A tyrosine on one of the target's strands is the landmark of this site: it hydrogen-bonds to the binder's backbone while hydrophobic binder side chains gather against it. The target is a DUF4426 domain-containing protein from a Gammaproteobacteria bacterium, and its partner is a 67-residue minibinder made of two helices and a connecting loop.

Target sequence: MKLKNSMKLKLISFLLPLLLFVPPIQADSGRSQDLGDYIVHYSALPTDVLQADIARQYGITRSKFRGFITVSVIKKTDSASGKPVKANISINATNLNQQNKALSLRQVEEGSAIYYVDDFRVANQETLNFKLTIRPEDSHKKFTVNFRQQFFTNSP

Starting binder: SKEEEIRNMLMKAEYLAQMAKEMAEDYIRTGAAGKLDLFNKITVQMVQKSAEITKQAEKEIAELEAQ

In silico complex, binder last:
Amino acid sequence: MKLKNSMKLKLISFLLPLLLFVPPIQADSGRSQDLGDYIVHYSALPTDVLQADIARQYGITRSKFRGFITVSVIKKTDSASGKPVKANISINATNLNQQNKALSLRQVEEGSAIYYVDDFRVANQETLNFKLTIRPEDSHKKFTVNFRQQFFTNSP
Amino acid sequence: SKEEEIRNMLMKAEYLAQMAKEMAEDYIRTGAAGKLDLFNKITVQMVQKSAEITKQAEKEIAELEAQ
């Protein structure tokens, strides 16, 4: 009885915060940023969300102690889907204690898609601040993208 | 404690579901769904993992209620 009431209250409390956190923080919070002539897509996730064959295909080491980042740069065209482009991308990642993660993005092509990937160690619930500096190969422009990601790597 | 473990499982499941939702919404908004096959694979795998964790949490809650 006591455990049932505690679990029901915690489940209801858990659902209520989810409803309260629905709005996106910014217009580009959908894991992309509009850069004018380009859109950059990015994700930073725990590696253990990937099936082993997918991680191997992209050279990502699966571990409950590792995250990965994937970046793709799309040039806007008359087509709604745009055109993937090559870019020089540098990355800085720091945690809330100002400790750097050593990252070196590797280019991976799949059909016409072009991805820039790396994997790195993370602690459970560690938050990383990412800064991408992007120079598309067909442009003289430089773009900076900042985003923050907390990693939940603990798995049952 | 078992209650803490279940809470962590549900937090992980919610985290994966929210991230999958954000990625899927981005692909619809930008028209990128047919171009970024890796991101689509990641999104599907996060949904599946979230569902697996939720099922396990429900099982463990039922086991606690049977004690």

All structures and binding changes here are computed, not measured. Each step makes one binder mutation in the baseline, the best design so far.

## Step 1: E3D

Q: How is predicted binding affected by E3D?

A: It isn't, really. Binder position 3, at the start of the first helix, has no lasting contact with the target as either glutamate or the shorter aspartate. The starting design remains the baseline.

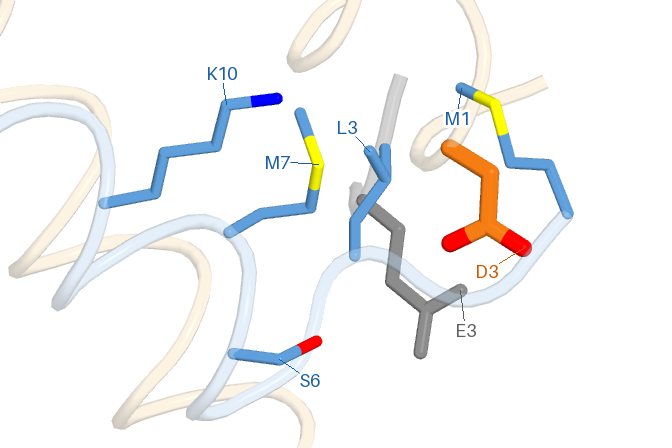
E3D, with the old side chain in gray, the new one in orange, and target residues including L3, S6 and M7 in blue. Here and below, any dashes link polar atoms that lie close in one sampled model; the discussion ignores those that don't recur across predictions.

## Step 2: E3R

Q: What does E3R do to modelled binding?

A: It leaves it essentially unchanged. Arginine finds no steady partner either, so charge seems unimportant here. Elsewhere, binder K35 loses its hydrogen bond to the backbone of target G82 without evident cost. E3 stays.

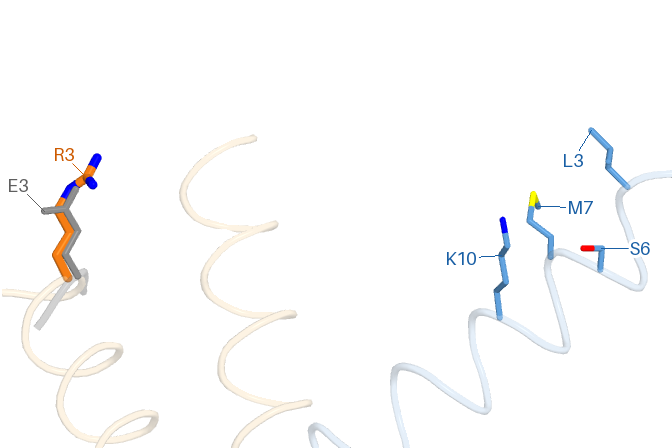
E3R, shown with target L3, S6, M7 and K10.

## Step 3: I42L

Q: I'm considering ordering I42L. Is it expected to bind better or worse than the baseline?

A: Better; predicted binding improves. In the second helix, isoleucine rests against target F68, whereas leucine reaches both F68 and L45. Moving the branch farther from the backbone probably fits this hydrophobic patch better, and leucine also suits helices. Binder L36 gains contact with target I74, while binder K35 loses its bond to the target G82 backbone. I42L joins the baseline.

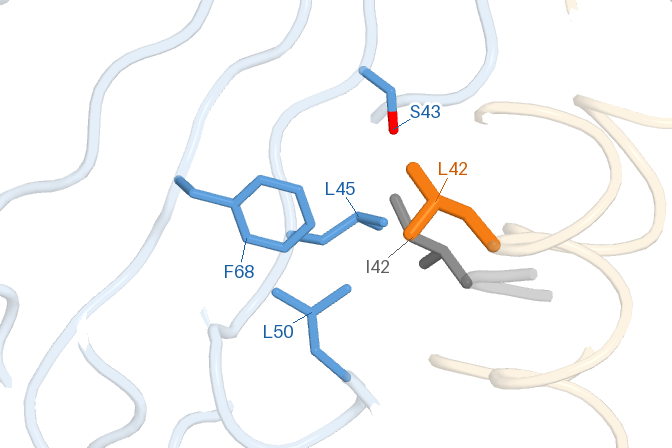
I42L, shown with target S43, L45, L50 and F68.

## Step 4: E22A

Q: Could you check whether E22A is a better predicted binder than the baseline?

A: No, they're on par. E22, in the binder's first helix, forms a salt bridge with target R31, which alanine only grazes. The bridge may be worth little because water competes for both charges. The mutation is not kept.

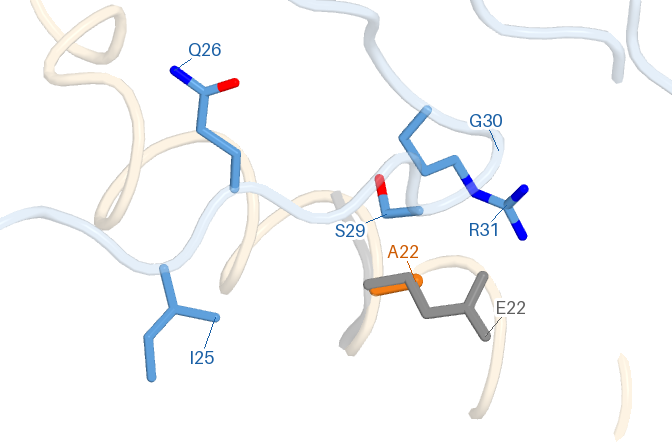
E22A, shown with target residues including S29, G30 and R31.

## Step 5: L36F

Q: How does L36F affect computed binding?

A: Negatively. From the binder's loop, leucine nestles among target H41, I74 and Y115, the landmark tyrosine. Phenylalanine keeps only H41, which suggests that a rigid, flat ring cannot settle where the branched side chain does. L36 stays.

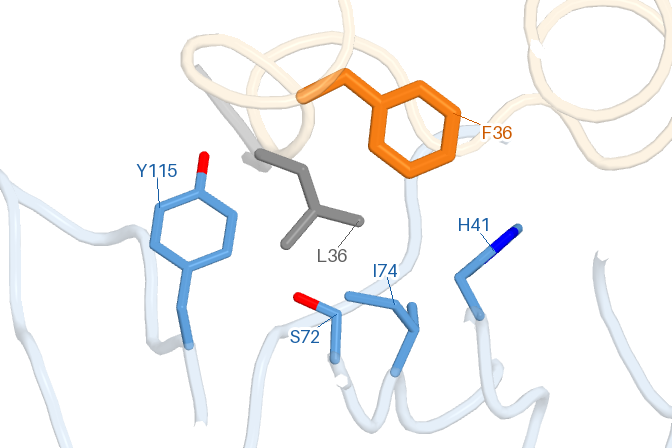
L36F, shown with target H41, S72, I74 and Y115.

## Step 6: L16S

Q: Can you explain what L16S does to predicted binding?

A: It impairs it severely. L16, in the binder's first helix, leans on target V49, while the small, polar serine holds no steady contact. Binder M23 also parts from target S43, and new hydrogen bonds from binder R29 to target S29 and S32 do not compensate. Lost hydrophobic burial is a likely cause, perhaps compounded by a less stable helix. L16 stays.

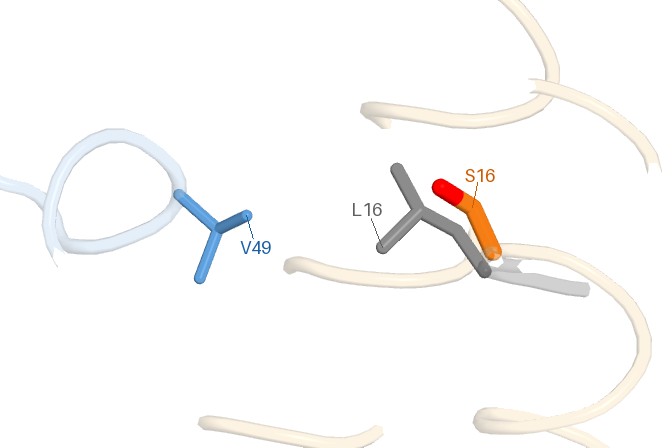
L16S, shown with target V49.

## Step 7: F39T

Q: If I order F39T, should I expect better or worse binding than the baseline's?

A: Worse; modelled binding drops. Early in the second helix, the phenylalanine lies across target H41, Y42, T70 and Y115. Threonine merely brushes Y115 and appears too small to cover this face of the sheet. F39 stays.

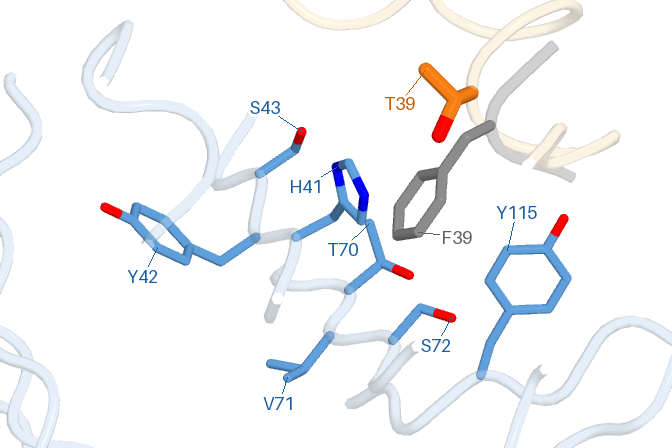
F39T, shown with target residues including H41, Y42, T70 and Y115.

## Step 8: E65W

Q: Is the E65W version predicted to outdo the baseline?

A: No, they're about level. Near the end of the second helix, glutamate only skims target K4, and tryptophan finds no stable contact. A large hydrophobic group presumably adds little without a surface to meet. Binder M23 loses touch with target S43, and the baseline stands.

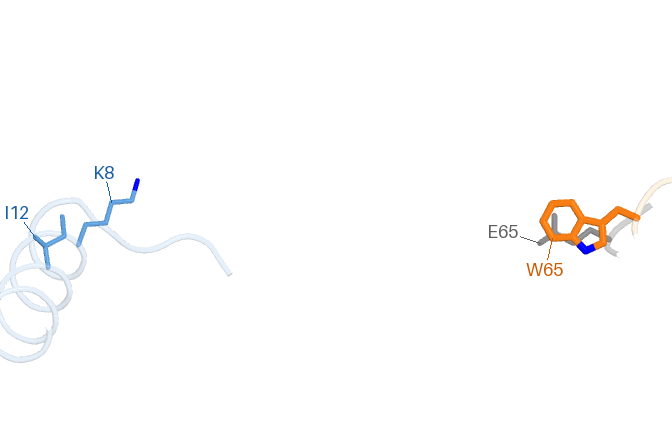
E65W, shown with target K8 and I12.

## Step 9: K35N

Q: How is modelled binding affected by K35N?

A: Hardly at all. The binder's loop lysine lies against target S81 and P84. Asparagine keeps P84 and hydrogen-bonds to the backbone of target S81 and G82, while binder F39 picks up target S72. The new bonds may simply replace bonds to water. K35N is not kept.

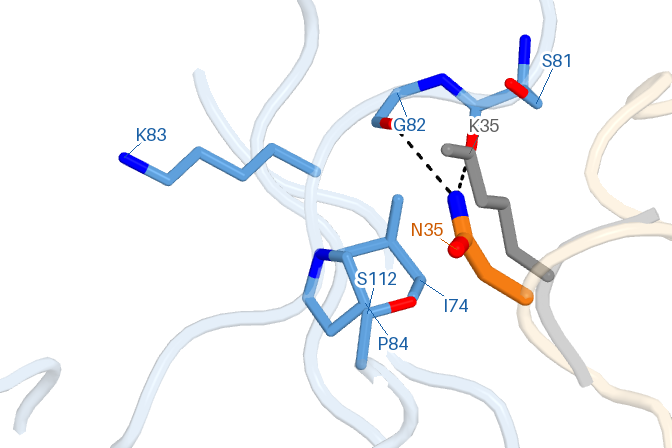
K35N, shown with target residues including S81, G82 and P84.

## Step 10: K12R

Q: What does K12R do to computed binding?

A: It leaves it much as it was. Both positive side chains form a salt bridge from the first helix to target D48, although arginine trades target F152 for T153 and N154. Binder R29 gains a hydrogen bond to target S32, and binder L36 loses target I74. The exchanges seem to balance, and K12 stays.

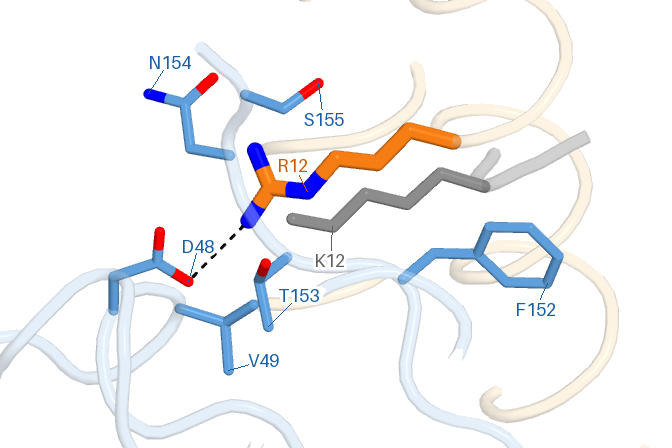
K12R, shown with target residues including D48, F152, T153 and N154.

## Step 11: Y15Q

Q: I'm weighing an order for Y15Q. Is it predicted to bind better or worse than the baseline?

A: Far better; predicted binding improves greatly. In the first helix, tyrosine contacts target P46, F151 and F152 and hydrogen-bonds to the backbone of target Q150. Glutamine retains only that bond and F152, but binder N8 now hydrogen-bonds to target N124, Q125 and the T153 backbone. The slimmer side chain plausibly lets the helix seat differently, so the benefit may arise at a neighboring position. Y15Q joins I42L in the baseline.

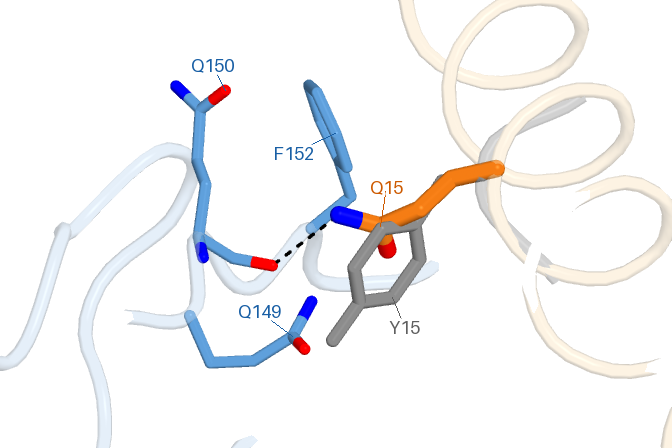
Y15Q, with the old binder overlaid on the new pose beside target Q149, Q150 and F152.

## Step 12: M11L

Q: Would you check whether M11L makes a better predicted binder than the baseline?

A: No, the two are comparable. Either hydrophobic side chain meets target F152 from the first helix. Nearby, binder M9 gains target P156, and binder K12 shifts its hydrogen bond from target N154 to S155. M11 stays.

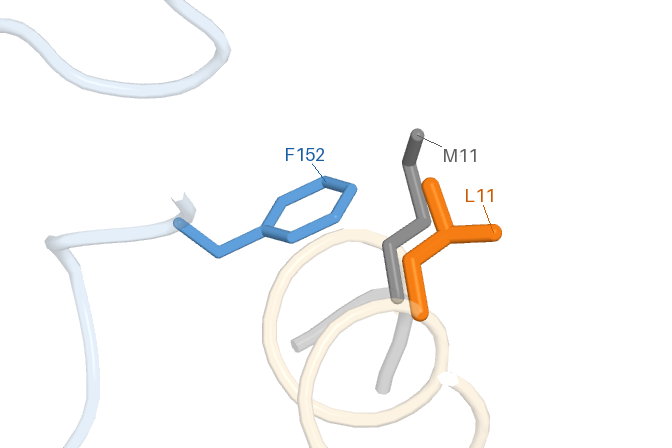
M11L, shown with target F152.

## Step 13: E25D

Q: How does predicted binding respond to E25D?

A: It barely moves. Neither acid engages the target steadily from this spot late in the first helix, so shortening the side chain removes no contact. The baseline is unchanged.

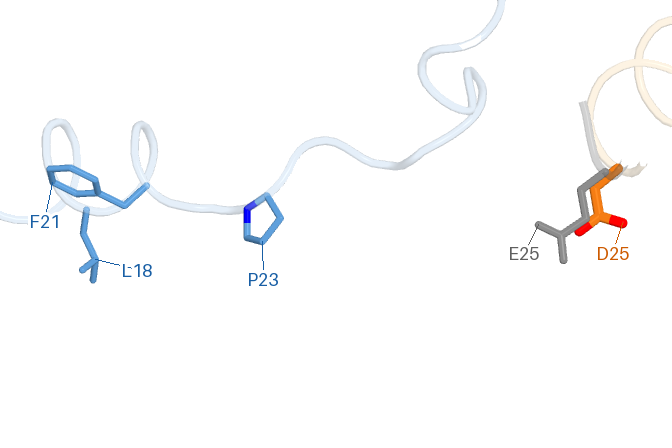
E25D, shown with target L18, F21 and P23.

## Step 14: L38I

Q: Can you explain what L38I does to modelled binding?

A: It weakens it. Near the start of the second helix, both isomers contact target Y58 and Y115 and make a backbone hydrogen bond to Y115. Isoleucine even adds target T70, and binder F39 gains target S72. However, binder L36 loses target S72 and Y115, so branching close to the backbone may disturb the adjoining loop. L38 stays.

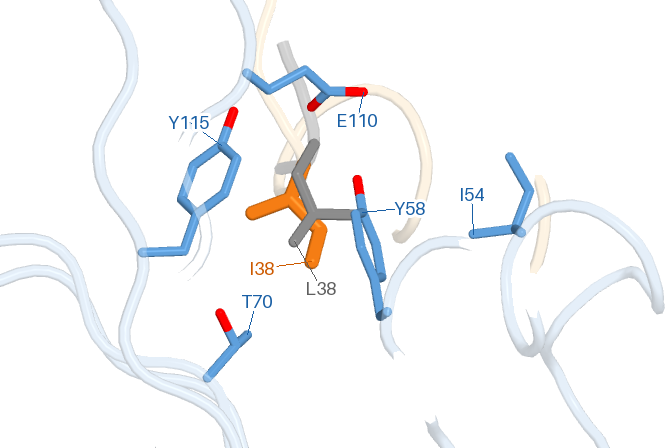
L38I, shown with target residues including Y58, T70 and Y115.

## Step 15: Y27L

Q: Before I order Y27L, is it expected to bind better or worse than the baseline?

A: Better; computed binding improves. Both side chains, late in the first helix, only graze target H41, so the local contacts don't explain the gain. Farther off, binder N8 moves a hydrogen bond from the backbone of target T153 to that of N154, and binder M9 gains target P156. Binder K12 gives up target P46 and N154 for a hydrogen bond to S155. Y27L joins the baseline.

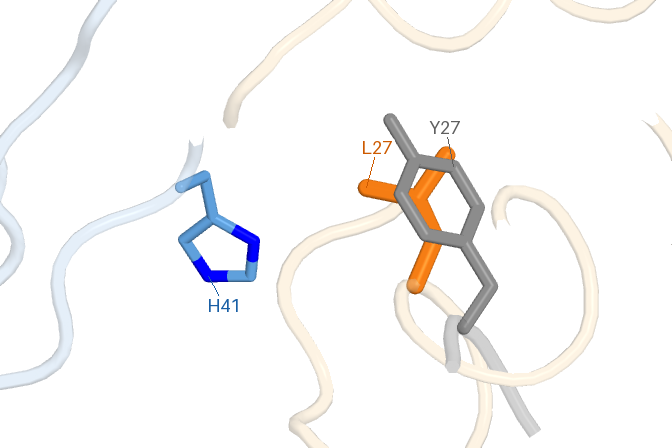
Y27L, shown with target H41.

## Step 16: K41Y

Q: Is the K41Y version a better predicted binder than the baseline?

A: No, they're on par. From the second helix, lysine hydrogen-bonds to target Y58 and forms a salt bridge with target E110. Tyrosine instead meets target L9, I12, Q51 and I54, hydrogen-bonding to Q51. Binder L16 swaps target V49 for P46, binder Q45 loses target L50, and binder D37 no longer sits near the like-charged target E110. Gains and losses apparently cancel, and K41 stays.

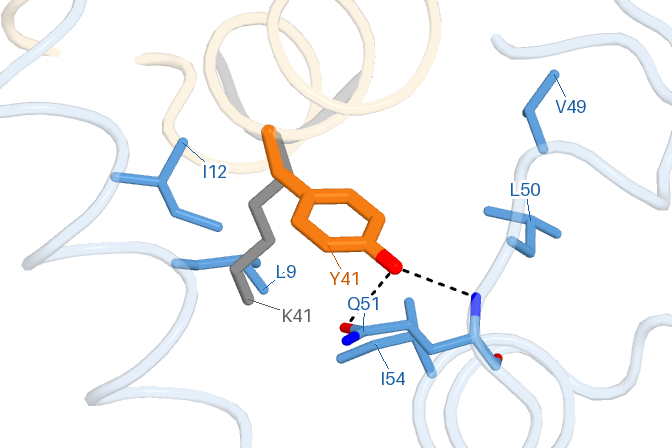
K41Y, with the old binder overlaid on the new pose beside target residues including L9, I12, Q51 and I54.

## The best design

The overall best carries I42L, Y15Q and Y27L. Its interface is modelled with confidence, and it is predicted to bind far better than the start.

Final sequence: SKEEEIRNMLMKAEQLAQMAKEMAEDLIRTGAAGKLDLFNKLTVQMVQKSAEITKQAEKEIAELEAQ

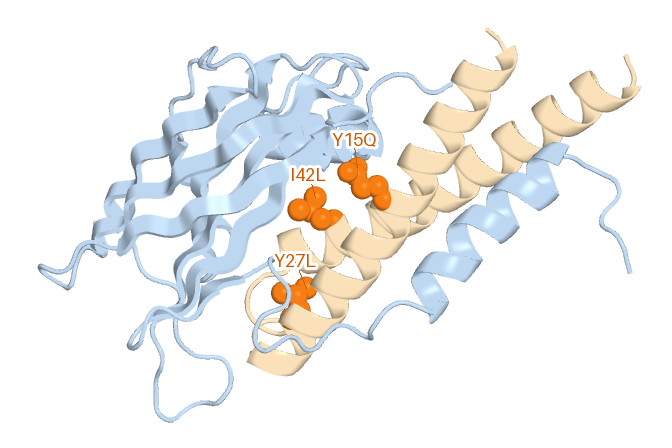
The final complex, with the target pale blue, the binder pale orange and the side chains that differ from the start as orange spheres.

## What this target wants

The predictions favor hydrophobic side chains of particular shapes. On the binder, that means leucine at 36, leucine at 38 and phenylalanine at 39 around target Y115, leucine at 42 against target L45 and F68, and leucine at 16 against target V49. They also prefer smaller residues to tyrosine in two places: glutamine at 15, accompanied by hydrogen bonds from binder N8, and leucine at 27, for reasons less clear.

The mutations tried at binder positions 3, 25 and 65, which scarcely engage the target, make little predicted difference. The same holds at 11, 12, 22, 35 and 41, even where a salt bridge disappears. The predictions argue against small polar residues at 16 or 39, a bulky ring at 36, and isoleucine in place of leucine at 38 or 42.